Engineer: This site on a retroviral aspartyl protease from Chloroflexota mixes exposed backbone, acidic side chains and small hydrophobic patches. How does a nanobody satisfy all three?

The target: MGTFTVSLTVGNLETGATETVNALVDTGATYSMIPASVLERIGITPTRSRRLRIASGERVERQTALAFFETEGYEGEARVVFGPEGLYLLGATALEDMLLVVDPVSKRLVPEESLLT

The starting nanobody: QVQLQESGGGLVQPGGSLRLSCAASGDFSSSFAMGWYRQAPGHQRELVAVKNSYGITHYTESVKGRFTISRDNARKMVYLQMNSLKPEDTAVYYCNANNRLRRGRRVRLRPYWGQGTQVTVSS

Here is the predicted structure of the unmutated complex.
């Protein structure tokens, strides 16, 4: 089954500089991943390396930083991985901080509170 | 609310200079981060320069060494000095202000935008 994309604003927490991208929603990814070129354009610099497990099962070291995220008026702060060109992922920790969940039937993001009824 | 008004755009030849101004009014304060973005036809709006309330600056790579952002908090003004202008600098330039709000552990960016001023670099 395919996943879906959303319009995602990524921001520099220090300066407020932003850029908007289309990102694939991937709840299987702990961290969001945004191309290094995008993060660098808005002045986000790495603050911590993380060892991450890639699809092959190999663990690799990647640069990360904290960033601002916004989609559909919902906002959050989460760690982002400096990724390769062409890979835009909105991951679980960003979604959780924005209080958004995936509705797998409609293939869209919904507020966490909408699932408590 | 915050209102932002740009001025200083116009037509200039390659190699020339312009100084853009942005006047802020309303609930503006020196704690806001101030910036300039630009948008050419058919392109996304892109960051040009930003200066936060601590004085930390960032410039997009293509303008480093040619553009300088500055601010005058007493007059509620922010400026973009643009030197050595090139045809690829042609765009509508937008003033931006961001108020970073922290509510508990949540952070919000509250952006305000001006209407933009046209800069055209052409012979």
């Amino acid at each position: 089954m395919g996943t879906f994309t959303v319009s995602l604003t990524v921001g520099n927490l220090e300066t407020g500089a932003t850029e908007t991208v289309n990102a694939l929603v991937d709840t299987g990814a702990t961290y969001s991943m945004i191309p290094a070129s995008v993060l660098e354009r808005i002045g986000i610099t790495p603050t911590r390396s993380r060892r991450l497990r890639i699809a092959s099962g190999e663990r690799v070291e990647r640069q990360t930083a904290l960033a601002f995220f916004e989609t559909e008026g919902y906002e959050g702060e989460a760690r982002v991985v400096f990724g390769p060109e062409g890979l835009y992922l909105l991951g679980a920790t960003a979604l959780e901080d924005m209080l958004l969940v995936v509705d797998p039937v409609s293939k869209r993001l919904v507020p966490e509170e909408s699932l408590l009824t | 609310q915050v209102q932002l008004q740009e001025s200083g755009g116009g037509l200039v030849q390659p190699g020339g200079s312009l100084r853009l101004s942005c006047a802020a009014s309303g609930d503006f304060s020196s704690s806001f981060a101030m910036g300039w973005y630009r948008q050419a036809p058919g392109h996304q709006r892109e960051l040009v320069a930003v200066k936060n309330s601590y004085g930390i600056t960032h410039y997009t790579e293509s303008v480093k060494g040619r553009f300088t952002i500055s601010r005058d908090n007493a007059r509620k003004m922010v400026y973009l000095q643009m030197n050595s202008l090139k045809p690829e600098d042609t765009a509508v330039y937008y003033c931006n202000a961001n108020n970073r709000l922290r509510r508990g552990r949540r952070v919000r960016l509250r952006p305000y935008w001006g209407q933009g001023t046209q800069v055209t670099v052409s012979s």

Analyst: Every structure and outcome here is a computed prediction, and none comes from an assay. Numbering is sequential along each chain, not an antibody scheme. Mutations are always in the binder, and the residues they touch belong to the target. The parent is the best design so far.

Engineer: Binder Ala33 rests on target Thr15, Arg105 pairs with Asp97, and Val107 grazes Leu13, Phe68, Glu75 and Glu77. How would binding shift with Ala33Val, Arg105Gly and Val107Phe?

Analyst: It would likely weaken, and no reliable pose emerges. Crowding or the lost charge could be responsible.

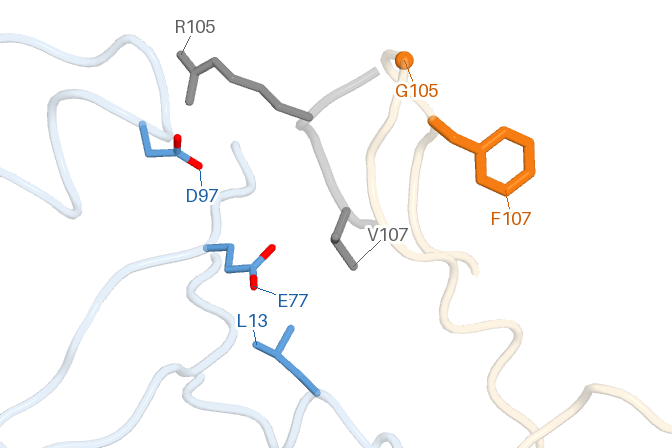
Val107Phe and Arg105Gly on the parent's pose near Leu13, Glu77 and Asp97, with old side chains gray, new ones orange and target residues blue. These views use one predicted model apiece and draw its polar contacts as dashes; the description keeps to bonds found in a majority of the models.

Engineer: Ile56 in CDR2 just brushes target Glu14. Is Ile56Leu tolerated without loss of affinity?

Analyst: Yes, and predicted affinity even improves. Leucine packs against Glu14 and Thr15, perhaps because branching farther from the backbone suits this loop. Binder Arg105 loses its salt bridge to Asp97, yet this mutant becomes the parent.

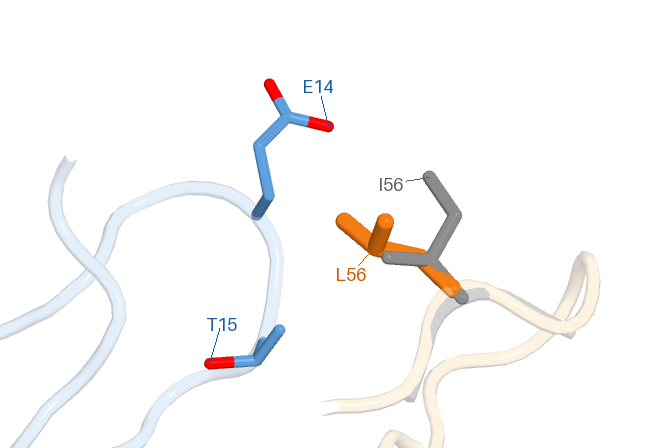
Ile56Leu beside target Glu14 and Thr15.

Engineer: His58 hydrogen-bonds to the target backbone at Glu40, Arg41 and Gly43. Arg106 lies against Leu99, and Arg108 pairs with Glu75. How does the His58Tyr, Arg106Tyr, Arg108Gln mutant stack up?

Analyst: Far behind the parent in predicted binding, with no dependable pose. Tyrosine may not fit histidine's place, but two positive charges also disappear, so the cause is unresolved.

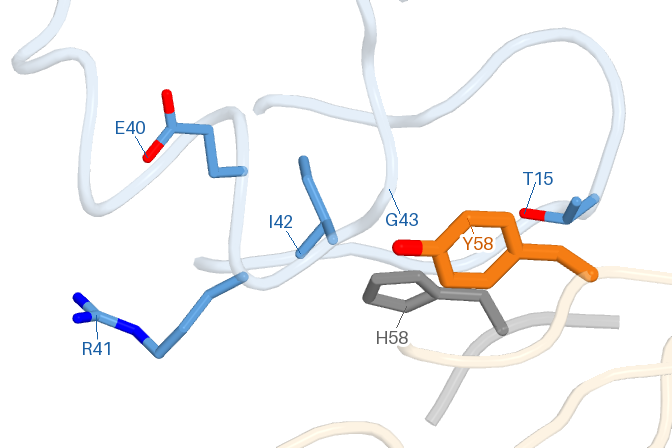
His58Tyr with target Thr15 and Glu40 through Gly43.

Engineer: Leu109 in CDR3 sits on target Gly16 and Phe68. What would Leu109Arg do to binding?

Analyst: It would probably weaken sharply, and the model finds no convincing pose. Burying a charge against this nonpolar patch is likely costly.

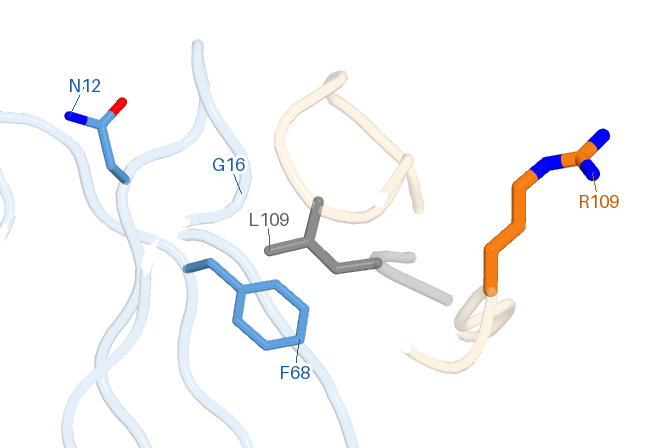
Leu109Arg on the parent's pose near target Asn12, Gly16 and Phe68.

Engineer: Phe28 and Ser31 in CDR1 have no lasting target contact, and Arg100 now only skims Leu13. Does affinity survive Phe28Tyr, Ser31Asp and Arg100Ile?

Analyst: Yes, it is predicted to rise, and all three carry forward. Ile100 packs on Thr15 and Gly16, while Tyr28 and Asp31 stay off the target. The new packing is a plausible cause, though this mutant alone cannot establish that.

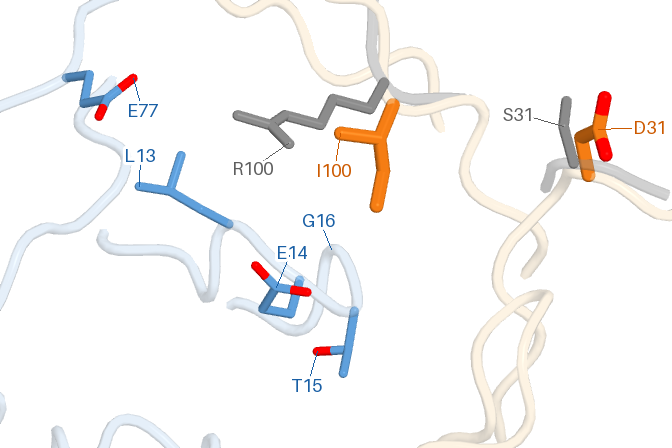
Arg100Ile and Ser31Asp with target Leu13 through Gly16 and Glu77.

Engineer: Leu56 covers target Glu14 and Thr15, and Leu109 covers Gly16 and Phe68. Where does Leu56Val with Leu109His stand against the parent?

Analyst: Behind it, by prediction. Val56 hardly reaches Thr15. His109 touches Phe68 and makes a backbone hydrogen bond to Glu75, but leaves Gly16, and the pose moves. Both changes may loosen the grip on the target loop.

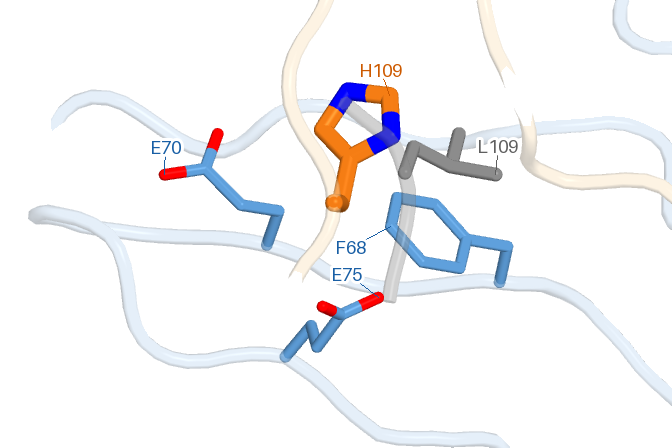
Leu109His near target Phe68, Glu70 and Glu75, with the parent laid onto the new pose.

Engineer: Tyr54 hydrogen-bonds to target Glu14, His58 holds the backbone around Arg41, and Arg102 pairs with Glu77. How would binding respond to Tyr54Thr, His58Phe and Arg102Glu?

Analyst: It would likely weaken. Thr54 and Glu102 lose contact. Phe58 still packs on Arg41, Ile42 and Gly43, but its ring cannot form hydrogen bonds like histidine's. Any of these polar losses could matter.

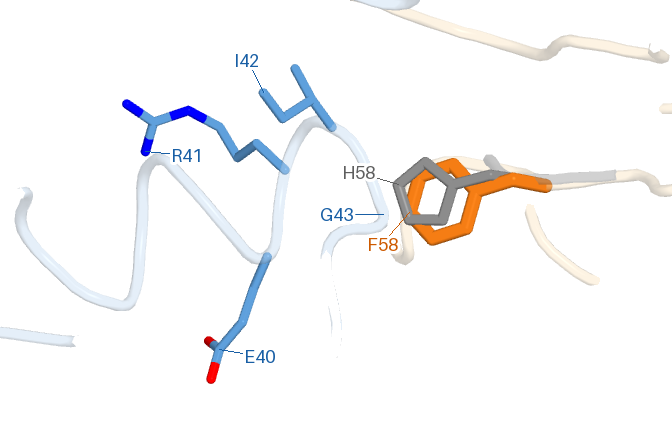
His58Phe beside target Glu40, Arg41, Ile42 and Gly43.

Engineer: Ala33 touches target Thr15, and Arg108 lies along Glu75. Are Ala33Gly and Arg108Glu tolerated?

Analyst: No, much of the predicted affinity is lost. Gly33 scarcely meets Thr15. Glu108 still packs on Glu75 and makes a backbone hydrogen bond, but the two acids may repel. Binder Tyr54 and His58 each lose a hydrogen bond too.

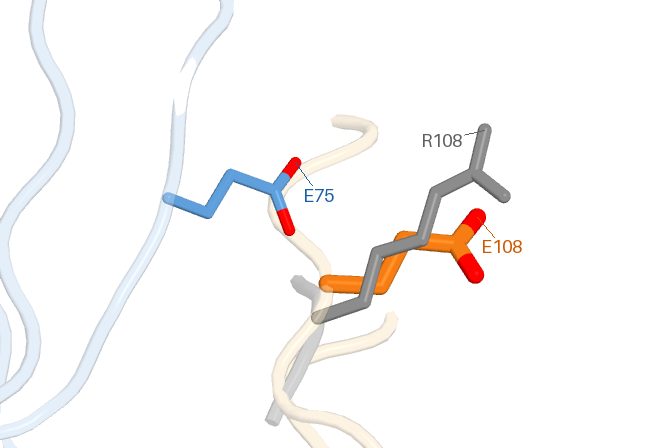
Arg108Glu beside target Glu75.

Engineer: Asn52 bonds to the backbone of target Glu14 and touches Thr15, Val107 rests on Leu13, and Leu109 on Gly16 and Phe68. How does Asn52Ser, Val107Ile, Leu109Asp compare?

Analyst: Its modelled binding falls far behind. Ser52 keeps Thr15 but loses the hydrogen bond, Ile107 only grazes Glu75, and Asp109 disengages as the pose shifts. Charge at 109 is again a suspect, though not the only one.

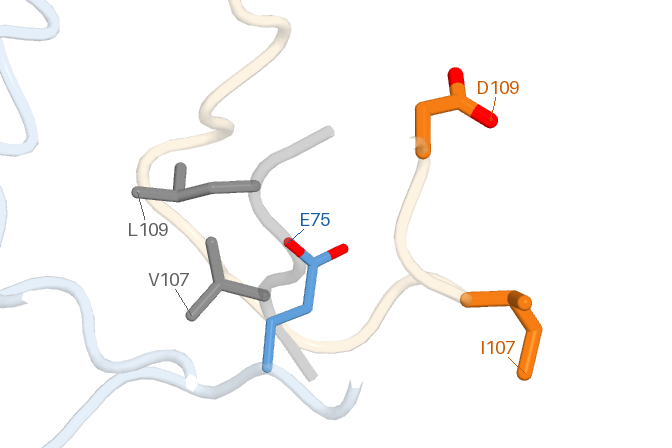
Val107Ile and Leu109Asp near target Glu75, with the parent laid onto the new pose.

Engineer: With Asn52 and His58 bonded to target backbone and Val107 on Leu13, how would Asn52Ile, His58Asn and Val107Leu shift binding?

Analyst: It would probably weaken greatly, and no trustworthy pose appears. Isoleucine's side chain cannot hydrogen-bond and asparagine lacks histidine's ring, so two CDR2 anchors may be disturbed together.

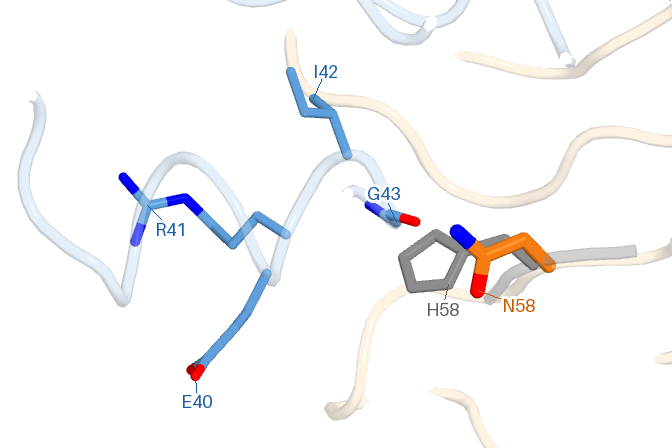
His58Asn on the parent's pose beside target Glu40 through Gly43.

Engineer: Ile100 packs against target Thr15 and Gly16. Is the reversion Ile100Arg tolerated?

Analyst: No, predicted affinity drops steeply. Arginine touches Leu13 and bonds to its backbone, but gives up Thr15 and Gly16. This isolates position 100, where compact hydrophobic packing appears worth more than that hydrogen bond.

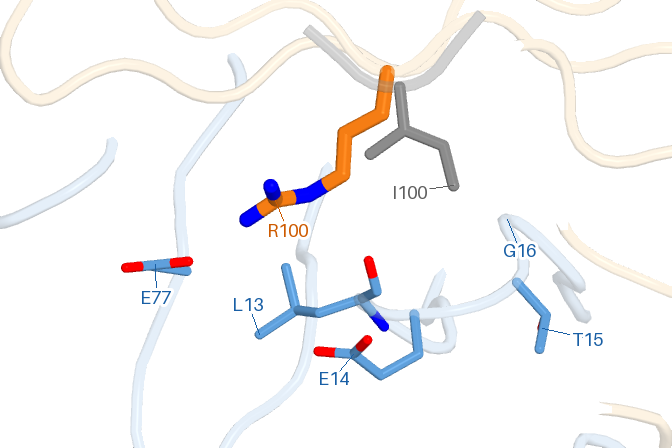
Ile100Arg with target Leu13 through Gly16 and Glu77.

Engineer: Val50 and Asn52 both touch target Thr15, and Asn52 also holds Glu14's backbone. How does Val50Glu with Asn52Arg stack up?

Analyst: Far behind in predicted binding, without a credible pose. Two long, charged side chains probably fit poorly against so close a loop.

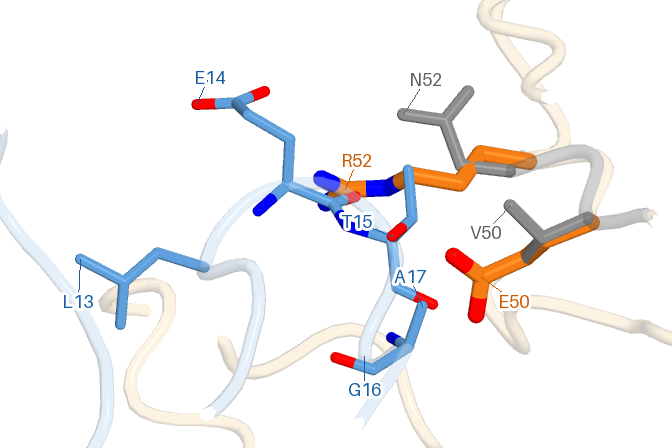
Asn52Arg and Val50Glu on the parent's pose beside target Leu13 through Ala17.

Engineer: Arg108 lies on target Glu75, and Leu109 on Gly16 and Phe68. What happens to binding with Arg108His and Leu109Phe?

Analyst: It would probably strengthen, and this mutant becomes the parent. His108 hydrogen-bonds to Glu75. Phe109 keeps Gly16 and Phe68, adds Thr18 and makes a backbone hydrogen bond to Glu75. The broad ring may cover the patch better, but the two mutations share the credit.

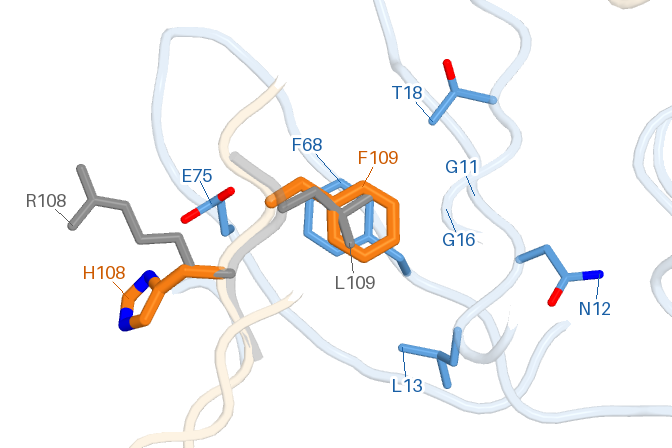
Leu109Phe and Arg108His near target Gly16, Thr18, Phe68 and Glu75.

Engineer: Arg102 forms a salt bridge with target Glu77. Is Arg102Tyr tolerated without loss of affinity?

Analyst: No, the model expects a loss. Tyrosine finds no steady partner and the pose moves, costing binder Gln44 its bond to Thr20 and His58 its bond to Glu40. The salt bridge seems to help position the nanobody.

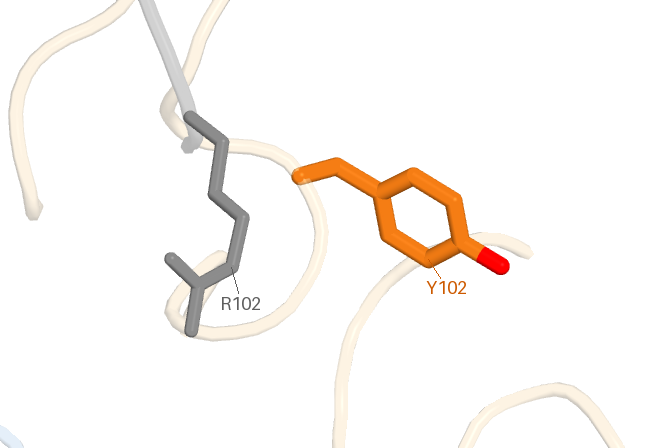
Arg102Tyr, with the parent laid onto the new pose and no target residue close enough to draw.

Engineer: Arg102 pairs with target Glu77, Phe109 covers Gly16, Thr18 and Phe68, and Arg110 has no stable contact. Where does Arg102Tyr, Phe109Arg, Arg110Asn stand?

Analyst: Far behind the parent in computed binding. Tyr102 only brushes Leu13 and Glu77, and neither Arg109 nor Asn110 engages. Losing both the salt bridge and the aromatic packing likely explains it.

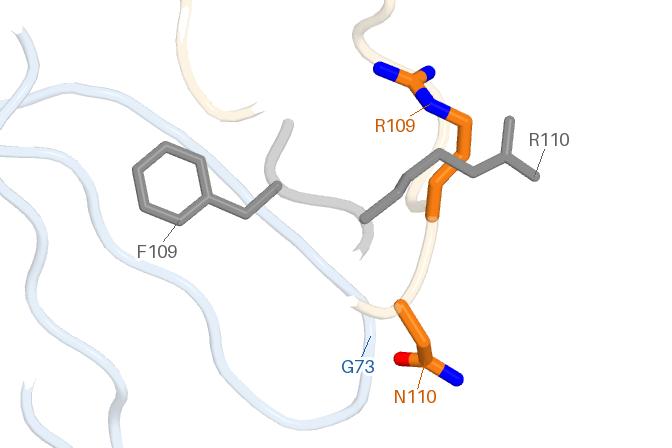
Phe109Arg and Arg110Asn near target Gly73, with the parent laid onto the new pose.

Engineer: How would binding shift with just Arg102Tyr and Phe109Arg, at those same contacts?

Analyst: It would likely weaken sharply, so the drop does not require Arg110Asn. The pose shifts, Tyr102 is disengaged, and Arg109 merely skims Gly73 and Glu75. Since Arg102Tyr alone costs less, position 109 appears to matter in its own right.

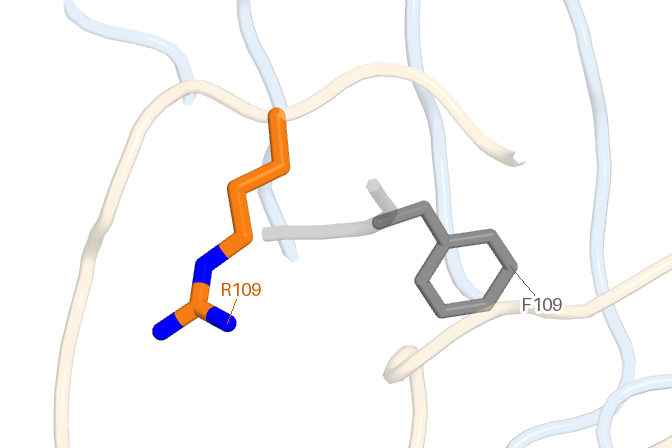
Phe109Arg, with the parent laid onto the new pose and no target residue close enough to draw.

Engineer: Val107 nestles against target Leu13 and Phe68. Is Val107Lys tolerated?

Analyst: No, predicted affinity falls. Lysine makes no lasting contact and the pose shifts. Despite the glutamates nearby, this spot seems to call for hydrophobic packing.

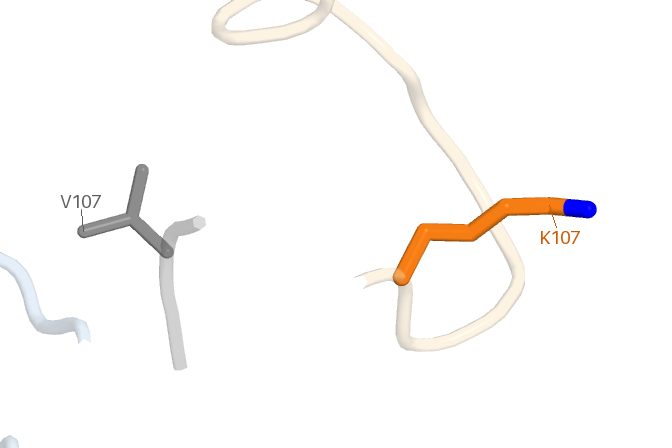
Val107Lys, with the parent laid onto the new pose and no target residue close enough to draw.

Engineer: Which design is best overall?

Analyst: The one carrying Phe28Tyr, Ser31Asp, Ile56Leu, Arg100Ile, Arg108His and Leu109Phe. It is predicted to bind far better than the start, with a confidently modelled interface.

Its sequence: QVQLQESGGGLVQPGGSLRLSCAASGDYSSDFAMGWYRQAPGHQRELVAVKNSYGLTHYTESVKGRFTISRDNARKMVYLQMNSLKPEDTAVYYCNANNILRRGRRVHFRPYWGQGTQVTVSS

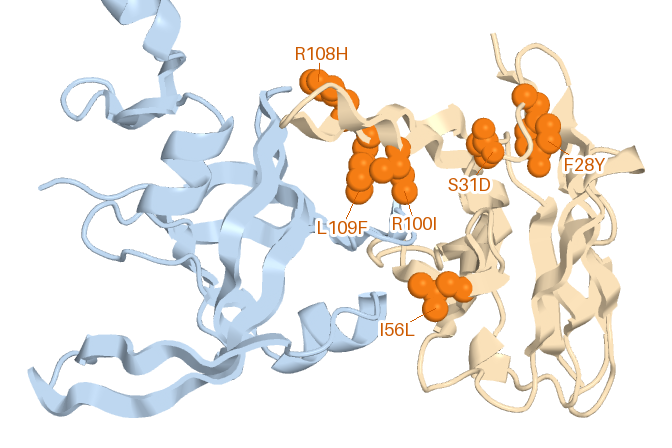
The final complex, with the target pale blue, the binder pale orange and side chains that differ from the start as orange spheres.

Engineer: So what does this target want from a binder?

Analyst: The predictions favor hydrophobic cover for the target's Leu13 to Gly16 loop and Phe68: leucine at binder position 56, isoleucine at 100, valine at 107 and phenylalanine at 109, with Ala33 and Val50 against Thr15.

Around that core, they favor arginine at 102 for target Glu77 and a hydrogen-bonding partner for Glu75, such as His108. Binder Asn52 and His58 hold exposed target backbone, as do Tyr37, Gln44, Asn98 and Arg106. Mutants replacing Asn52 or His58 all fare worse, though always with other changes, so keeping them is prudent rather than proven.

They disfavor the charged residues tried at 100, 107 and 109, and possibly an acid at 108. On this acidic surface, positive charge seems useful where it meets a carboxylate and costly where it displaces nonpolar packing.